# Mutations in a nanobody against a MoaD/ThiS family protein

The target was a MoaD/ThiS family protein from a Paracoccaceae bacterium.

Target sequence: MANVYLWSGVRALVDEENPLKIDGGNLEELLDNLIISYPNLKAIIQEGVSFSVDNKLVMSSTVERIKENSEVYIFQKISGG

Starting nanobody, numbered sequentially along the chain: QVQLQESGGGLVQAGGSLRLSCAASERTDSINIVGWFRQAPGREREFLAQIRWSDGSTYYAESVKDRTTISRDNAKNTVYLEMNNLNADDTGIYFCAAVVIPDPDDPPGDMYWGQGTQVTVSS

A model of the two together, with the target as the first chain:
């Protein structure tokens, strides 16, 4: 399982503390499983979020490999680009 | 909050080089990682390079690592991207992004994006 960290505003929606333990072999699978476990996150994730996986910045459209105990940060969409 | 401004884009001849700047709006010790991305017309935004604020360590996308350098000027709160041997596939909008973690015990913090700077490579 990966360790998923959500920013504070979103944590209130899921009533959980970081990290969340979520299965997935890549970022796409991880996000699907996150939404299955926490349906309230679906709209936020679909609107757009940013990521890091093991301290490496990635794009949501990239099939980034996720290993056991990977640290996945999910960031709020902020203005700009 | 942090605002980022890219500069240094424009028209460049094939085989030439670019040097882009990303200036942060204010000094902050909470900046964790600064990265560069680009987006070609009709394509998805892709990662190019990143630098960790604290120790200057770098990481590059495999596709560009042989001709790309990311660096930081601590005094100017600015990160640079240099890329050599440009070709038409390098045309696109280049964005910088910064991860800011105000409390290191409470990640992940936030990621801020610049507005982007256009780079156009002519033959």
């Amino acid at each position: 399982m990966a360790n998923v960290y959500l920013w504070s505003g979103v944590r209130a929606l899921v009533d959980e503390e970081n990290p969340l333990k979520i299965d997935g072999g890549n970022l796409e699978e991880l996000l699907d499983n996150l939404i299955i476990s926490y349906p309230n996150l679906k709209a936020i994730i679909q609107e757009g979020v940013s990521f890091s996986v093991d301290n490496k910045l990635v794009m949501s459209s990239t099939v980034e490999r996720i290993k056991e105990n990977s640290e996945v940060y999910i960031f709020q969409k902020i203005s700009g680009g | 909050q942090v605002q980022l401004q890219e500069s240094g884009g424009g028209l460049v001849q094939a085989g030439g080089s670019l040097r882009l700047s990303c200036a942060a709006s204010e000094r902050t010790d909470s900046i964790n990682i600064v990265g560069w991305f680009r987006q070609a017309p009709g394509r998805e935004r892709e990662f190019l390079a990143q630098i960790r604020w604290s120790d200057g360590s770098t990481y590059y996308a495999e596709s560009v690592k042989d001709r790309t350098t990311i660096s930081r000027d601590n005094a100017k709160n600015t990160v640079y991207l240099e890329m050599n041997n440009l070709n038409a596939d390098d045309t696109g909008i280049y964005f910088c992004a910064a991860v800011v973690i105000p409390d290191p015990d409470d990640p992940p913090g936030d990621m801020y994006w610049g507005q982007g700077t256009q780079v156009t490579v002519s033959s």

All structures and effects on binding described here were computed, not measured.

## Variant 1: N32R, P108V and D110A

In the binder's CDR3, Pro108 lay against target Tyr5, Leu6, Trp7, Tyr73 and Phe75, while Asp110 grazed target Phe75, Gln76 and Ile78. Asn32 in CDR1 made no lasting contact.

The mutations were predicted to boost binding, and this variant became the current lead. Val108 kept proline's partners, Ala110 settled against target Gln76 and Ile78, and Arg32 remained unengaged. Binder Asp106 traded a salt bridge with target Arg11 for hydrogen bonds to Ser8, and binder Pro107 released target Tyr5 and Asn18. A less rigid, less charged loop may have fitted this largely hydrophobic surface better.

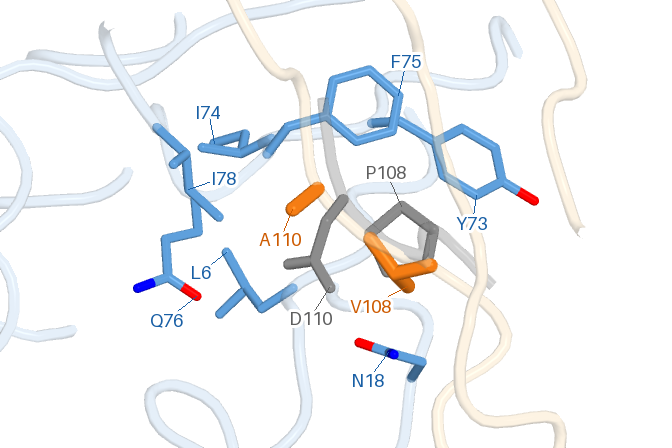
P108V and D110A, with old side chains in gray, new ones in orange and target residues, including Tyr73, Phe75 and Ile78, in blue. Dashes in these pictures mark polar contacts in a single prediction; only those that persist from model to model count as bonds in the text.

## Variant 2: G35I, D106E and Y112F

Gly35 in CDR1 brushed target Leu57. In CDR3, Asp106 hydrogen-bonded to the side chain and backbone of target Ser8, and Tyr112 rested on target Ile78.

Predicted binding diminished sharply. The complex could not be modelled reliably, so contacts offered no explanation, although isoleucine may have needed more room than Gly35 left.

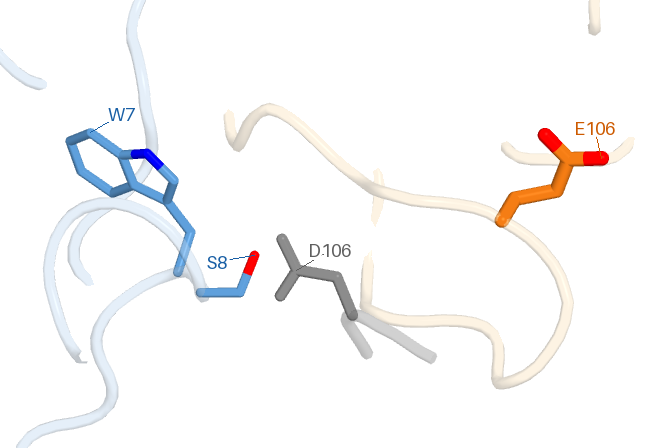
D106E beside target Trp7 and Ser8, with the variant laid onto the earlier design's pose.

## Variant 3: D106E and G109K

Binder Asp106 engaged Ser8 in a target helix, while Gly109 in CDR3 skimmed target Trp7, Phe75 and Gln76.

This pair was predicted to diminish binding greatly. No dependable binding geometry emerged; possibly a long, charged lysine could not be accommodated beside the target's aromatic rings.

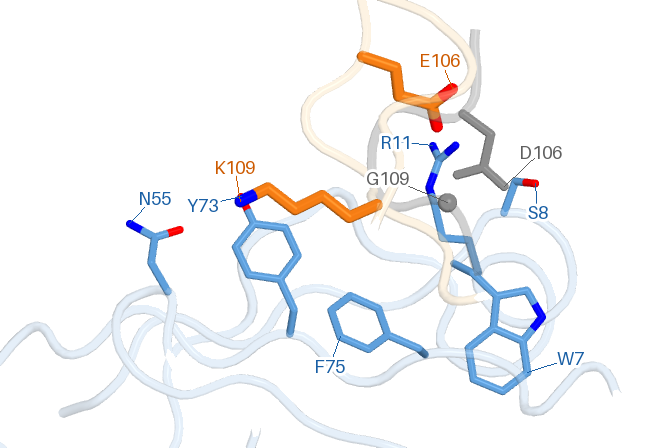
G109K and D106E with target Trp7, Ser8, Tyr73 and Phe75.

## Variant 4: I33V, R52Y and D106S

Ile33 in CDR1 leaned on target Leu57, Arg52 in CDR2 just reached target Asn55, and binder Asp106 bonded to target Ser8.

Together, the mutations strongly diminished computed binding and left the nanobody's placement uncertain. Shortening two contacting side chains may have weakened their hold, but the effects could not be separated.

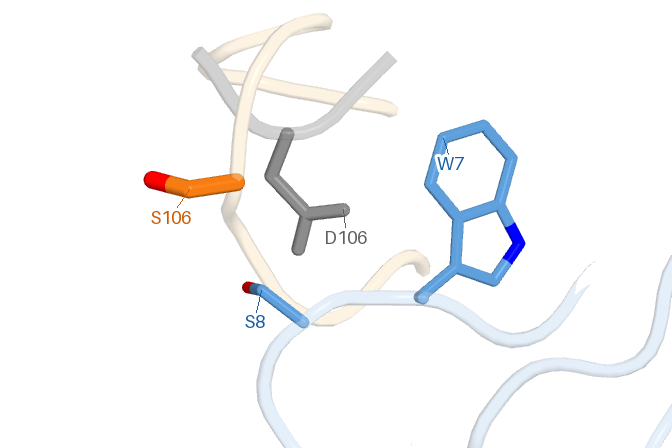
D106S near target Trp7 and Ser8.

## Variant 5: I101V and P102R

Neither Ile101 nor Pro102, both in CDR3, touched the target consistently.

A boost in binding was predicted, and both mutations joined the current lead. Val101 and Arg102 also lacked stable contacts, so direct interactions did not explain the gain. Removing a proline may have let the loop adopt a more suitable shape.

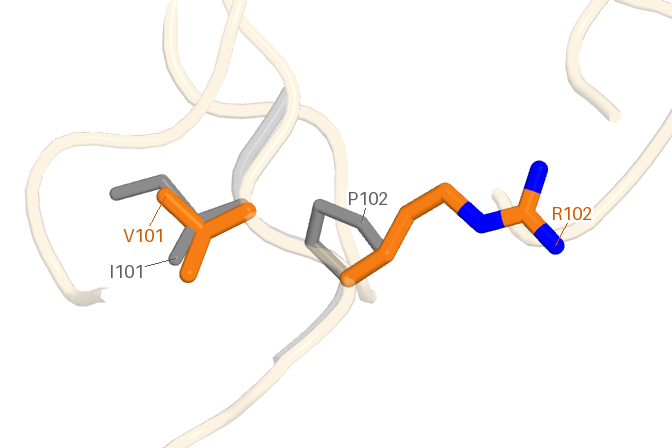
I101V and P102R, with no target residue close enough to be drawn.

## Variant 6: Y59A and D106Q

Tyr59 in CDR2 lay against target Lys56. Binder Asp106 now touched target Trp7 as well as bonding to Ser8.

The variant was predicted to diminish binding severely, and no trustworthy complex was obtained. Loss of the tyrosine ring, of the hydrogen-bonding carboxylate, or of both could have been responsible.

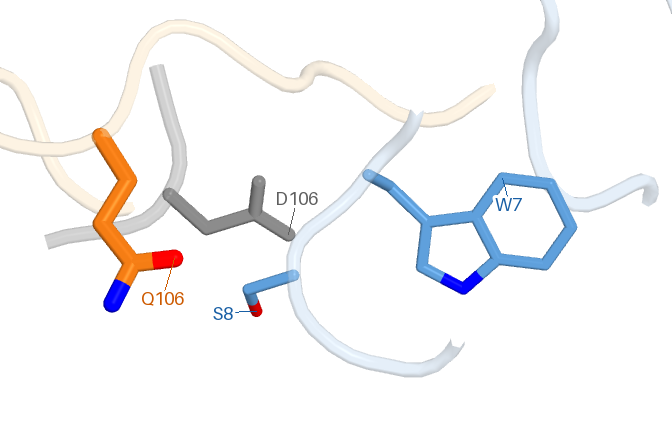
D106Q with target Trp7 and Ser8, superimposed on the earlier design's pose.

## Variant 7: I33P and G109L

Binder Ile33 contacted target Leu57, whereas binder Gly109 only grazed target Trp7, Phe75 and Gln76.

Modelled binding was greatly diminished. Pro33 still met target Leu57, and Leu109 reached target Tyr5, Leu6, Trp7, Tyr73 and Phe75, adding a backbone hydrogen bond with Gln76. However, binder Asp106 lost its packing against target Trp7 and Ser8 and its bond to the Ser8 backbone. Accommodating leucine may have displaced the loop, and proline may have strained CDR1.

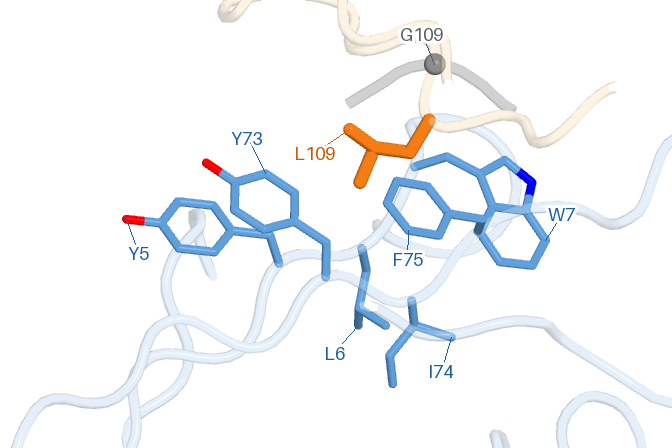
G109L among target Tyr5, Leu6, Trp7, Tyr73 and Phe75.

## Variant 8: Y59H, V99L and D106E

Binder Tyr59 touched target Lys56, Val99 in CDR3 touched target Phe75, and binder Asp106 engaged target Trp7 and Ser8.

Predicted binding was essentially unchanged, and the current lead was retained. Each new side chain kept its predecessor's contacts, including Glu106's hydrogen bonds, suggesting that similar chemistry was tolerated. Elsewhere, binder Arg45 approached the like-charged target Lys77, and binder Val108 left target Leu6.

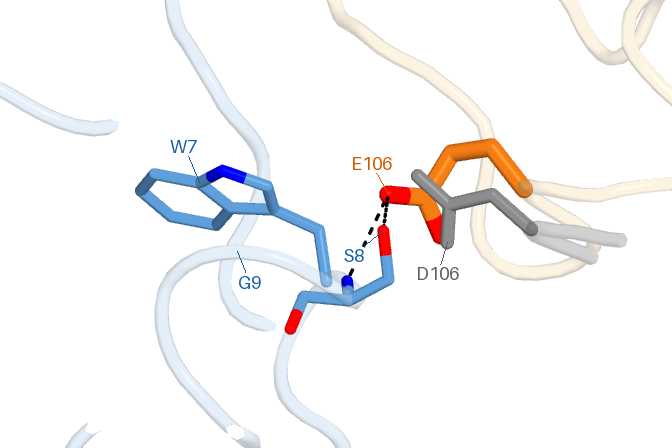
D106E alongside target Trp7, Ser8 and Gly9.

## Variant 9: M111T and Y112E

Met111 in CDR3 nestled against target Ser50, Leu57 and Phe75, and its backbone paired with those of target Gln76 and Ile78. Binder Tyr112 also contacted Ile78.

These mutations were predicted to diminish binding. Thr111 preserved the pairing and added hydrogen bonds to target Ser50 and the Gln76 backbone, but lost Leu57; Glu112 stayed on target Ile78. The new bonds probably did not compensate for placing more polar groups against hydrophobic surface.

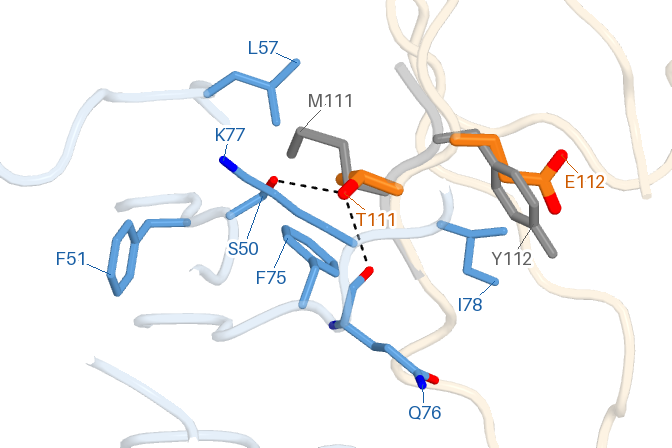
M111T and Y112E with target Ser50, Leu57, Phe75, Gln76 and Ile78.

## Variant 10: R102P, V108P and A110G

Binder Val108 sat among target Leu6, Trp7, Tyr73 and Phe75, and binder Ala110 against target Gln76 and Ile78. Binder Arg102 had no regular partner.

Binding was predicted to diminish drastically, and the model gave no reliable arrangement. Restoring both prolines while removing alanine's methyl group may have disfavored the bound shape of CDR3.

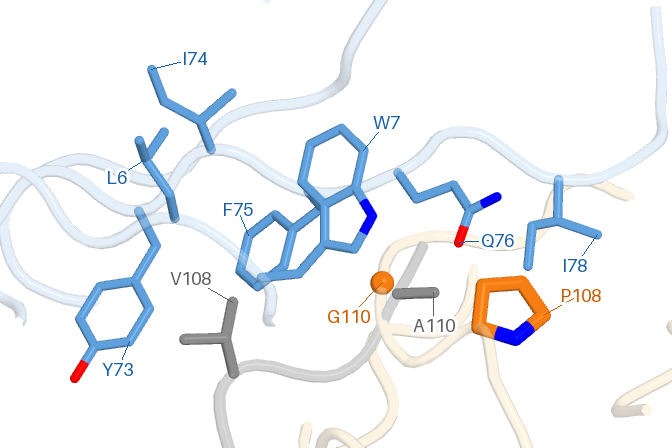
V108P and A110G laid onto the earlier design's pose, near target Trp7, Tyr73, Phe75 and Ile78.

## Variant 11: I33P, R52M and Y112M

Binder Ile33 and Tyr112 rested on target Leu57 and Ile78, respectively, and binder Arg52 lightly contacted target Asn55.

The combination greatly diminished predicted binding. Pro33 and Met112 kept those partners, while Met52 had none. Such small contact changes did not explain the loss, though proline, as in variant 7, may have distorted CDR1.

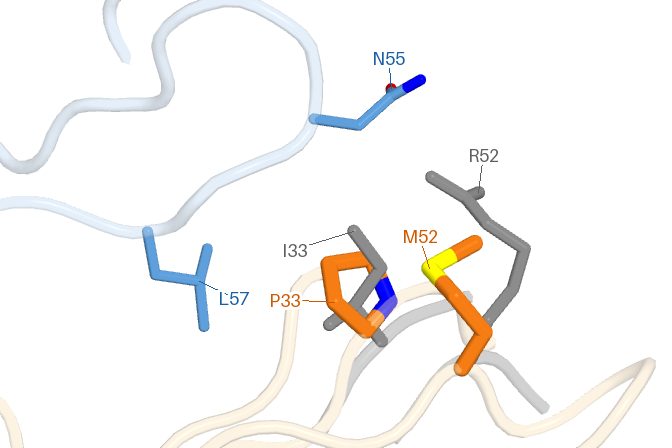
I33P and R52M near target Asn55 and Leu57.

## Variant 12: G109R and Y112L

Binder Gly109 bordered target Trp7, Phe75 and Gln76, and binder Tyr112 lay on target Ile78.

Here computed binding diminished steeply, with no credible bound structure. Arginine may have been too bulky for glycine's place, although losing the ring at position 112 could also have mattered.

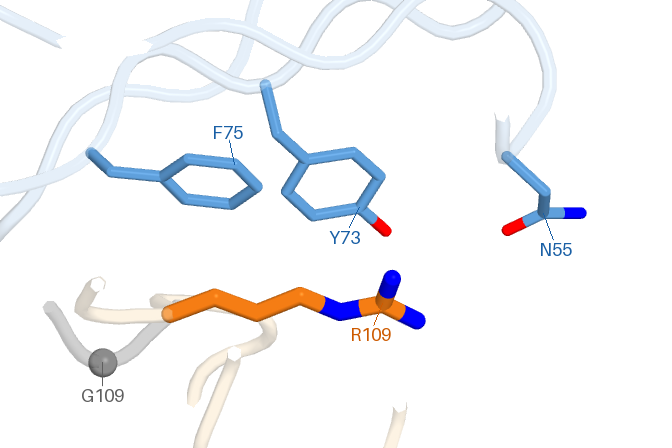
G109R with target Asn55, Tyr73 and Phe75.

## Variant 13: R52Q and G109A

Both binder residues made only glancing contacts, Arg52 with target Asn55 and Gly109 with target Trp7, Phe75 and Gln76.

Replacing them was predicted to diminish binding strongly. Gln52 still brushed target Asn55, Ala109 met target Phe75, and binder Arg102 gained a hydrogen bond to target Gln76. These contacts did not account for the result; the loop may have required backbone angles that glycine adopts most easily.

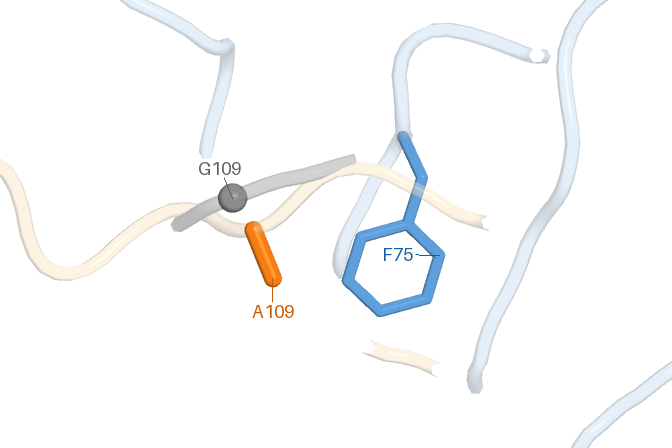
G109A beside target Phe75.

## Variant 14: Q50D and V108M

Gln50 in CDR2 hydrogen-bonded to the backbones of target Asn55 and Leu57 and leaned on the latter. Binder Val108 contacted target Leu6, Trp7, Tyr73 and Phe75.

The prediction was for greatly diminished binding. Met108 added target Tyr5 to valine's partners, but Asp50 lost the bond to target Asn55. Aspartate, shorter and lacking an amide donor, probably bridged this backbone poorly, though methionine's bulk may have contributed.

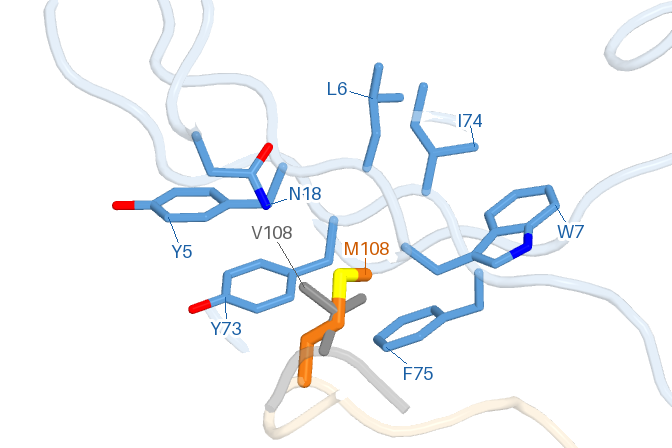
V108M among target Tyr5, Leu6, Trp7, Tyr73 and Phe75.

## Variant 15: G109N and Y112H

Binder Gly109 made faint contact with target Trp7, Phe75 and Gln76, while binder Tyr112 met target Ile78.

These mutations sharply diminished expected binding and left the binding mode unresolved. The result again fitted a need for glycine at position 109, and polar histidine may also have suited target Ile78 less well.

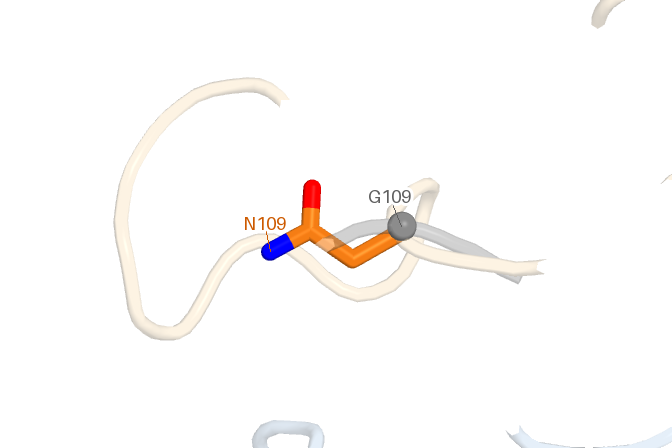
G109N, with no target residue near enough to be shown.

## Variant 16: V100I and Y112F

Val100 in CDR3 had no persistent contact, and binder Tyr112 rested against target Ile78.

The pair was predicted to boost binding and was carried into the current lead. Ile100 remained unengaged and Phe112 kept tyrosine's partner, so contacts did not reveal the cause. A ring without a hydroxyl may have matched target Ile78 better, or Ile100 may have supported the loop.

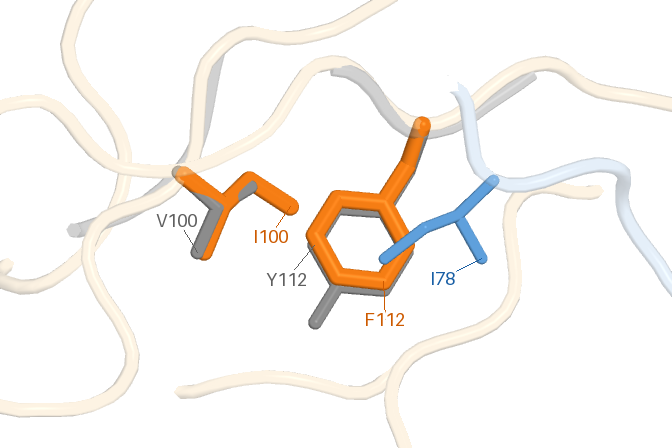
Y112F and V100I with target Ile78.

## Variant 17: Q50L and Y59E

Binder Gln50 bonded to the backbones of target Asn55 and Leu57, and binder Tyr59 touched the intervening Lys56.

Binding was predicted to be far diminished. Leu50 lay against target Lys56 and Leu57 without either hydrogen bond, and Glu59 touched target Lys56 without forming a salt bridge. Binder Arg52 gained packing and a hydrogen bond at target Asn55, apparently too little to offset losing the amide and the ring.

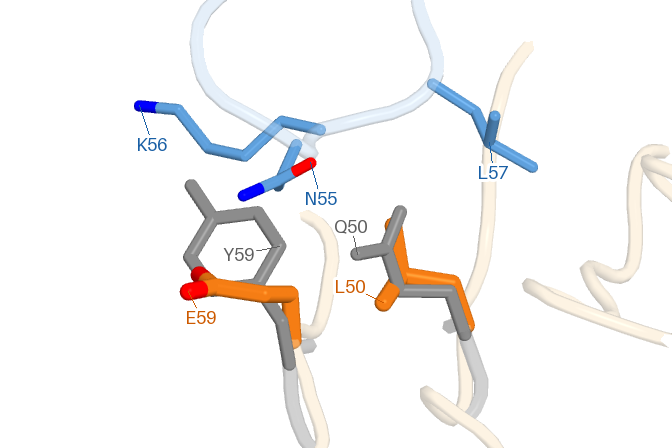
Q50L and Y59E beside target Asn55, Lys56 and Leu57.

## Variant 18: R102V, D106E and A110E

Binder Ala110 sat against target Gln76 and Ile78, which binder Arg102 now grazed. Binder Asp106 engaged target Trp7 and Ser8.

This set was predicted to diminish binding greatly. Glu106 kept aspartate's contacts, Val102 had no stable partner, Glu110 lost target Gln76, and binder Val108 lost target Leu6. Since D106E was tolerated in variant 8, a larger, acidic residue at 110 or the loss of Arg102 seemed the likelier cause.

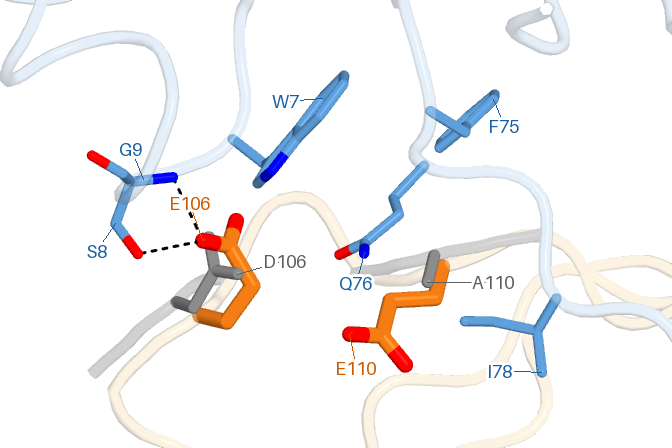
D106E and A110E with target Trp7, Ser8, Gln76 and Ile78.

## Variant 19: Q50V and V99W

Binder Gln50 bridged the backbones of target Asn55 and Leu57, and binder Val99 abutted target Phe75.

Modelled binding diminished severely, and the nanobody could not be placed with confidence. Valine's side chain cannot form glutamine's hydrogen bonds, and tryptophan may have crowded target Phe75.

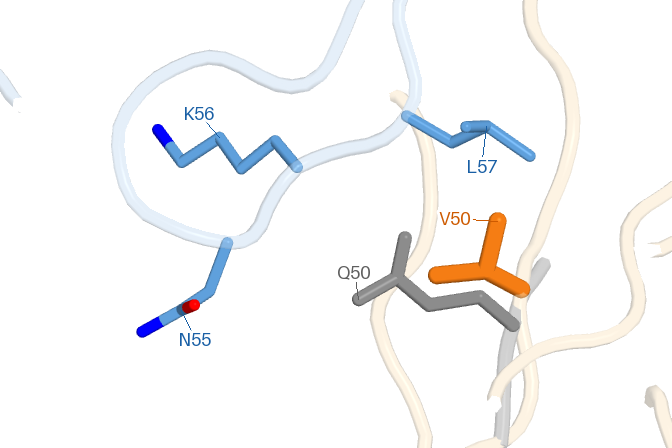
Q50V near target Asn55, Lys56 and Leu57.

## The design with N32R, V100I, I101V, P102R, P108V, D110A and Y112F

The best design was variant 16, which also carried the mutations of variants 1 and 5. Together, these were predicted to boost binding greatly over the starting nanobody.

Final sequence: QVQLQESGGGLVQAGGSLRLSCAASERTDSIRIVGWFRQAPGREREFLAQIRWSDGSTYYAESVKDRTTISRDNAKNTVYLEMNNLNADDTGIYFCAAVIVRDPDDPVGAMFWGQGTQVTVSS

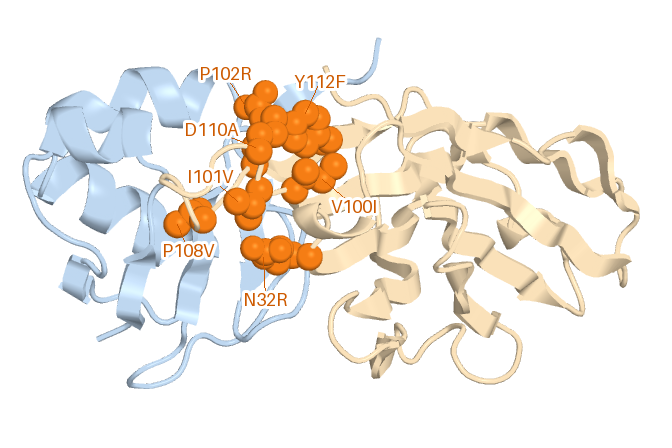
The final complex, with the target in pale blue, the binder in pale orange and side chains that differ from the start as orange spheres.

## What the predictions favored

The predictions favored a hydrophobic CDR3 surface: Val108 among target Leu6, Trp7, Tyr73 and Phe75, valine or leucine at 99 against target Phe75, and a small Ala110 and aromatic Phe112 against target Ile78. Binder Met111 rested on target Ser50 and Phe75 while pairing with the backbone at Gln76 and Ile78. Framework Trp113 extended that pairing to target Gly80.

Around target Leu57 and Met59, packing came from binder Ile33 and the unmutated framework residues Phe37, Arg45 and Phe47, while an aromatic residue at binder position 59 met target Lys56. Two polar anchors were also favored: the amide of binder Gln50 on the target's Asn55 and Leu57 backbone, and a carboxylate at binder position 106 on target Ser8.

The predictions argued most consistently against replacing binder Gly109, even where this added contacts. They also disfavored variants with proline at binder position 33, a replacement for Gln50, a neutral residue at 106, or more polar side chains at 110 to 112. Because every variant combined mutations, these preferences at individual positions remained inferences.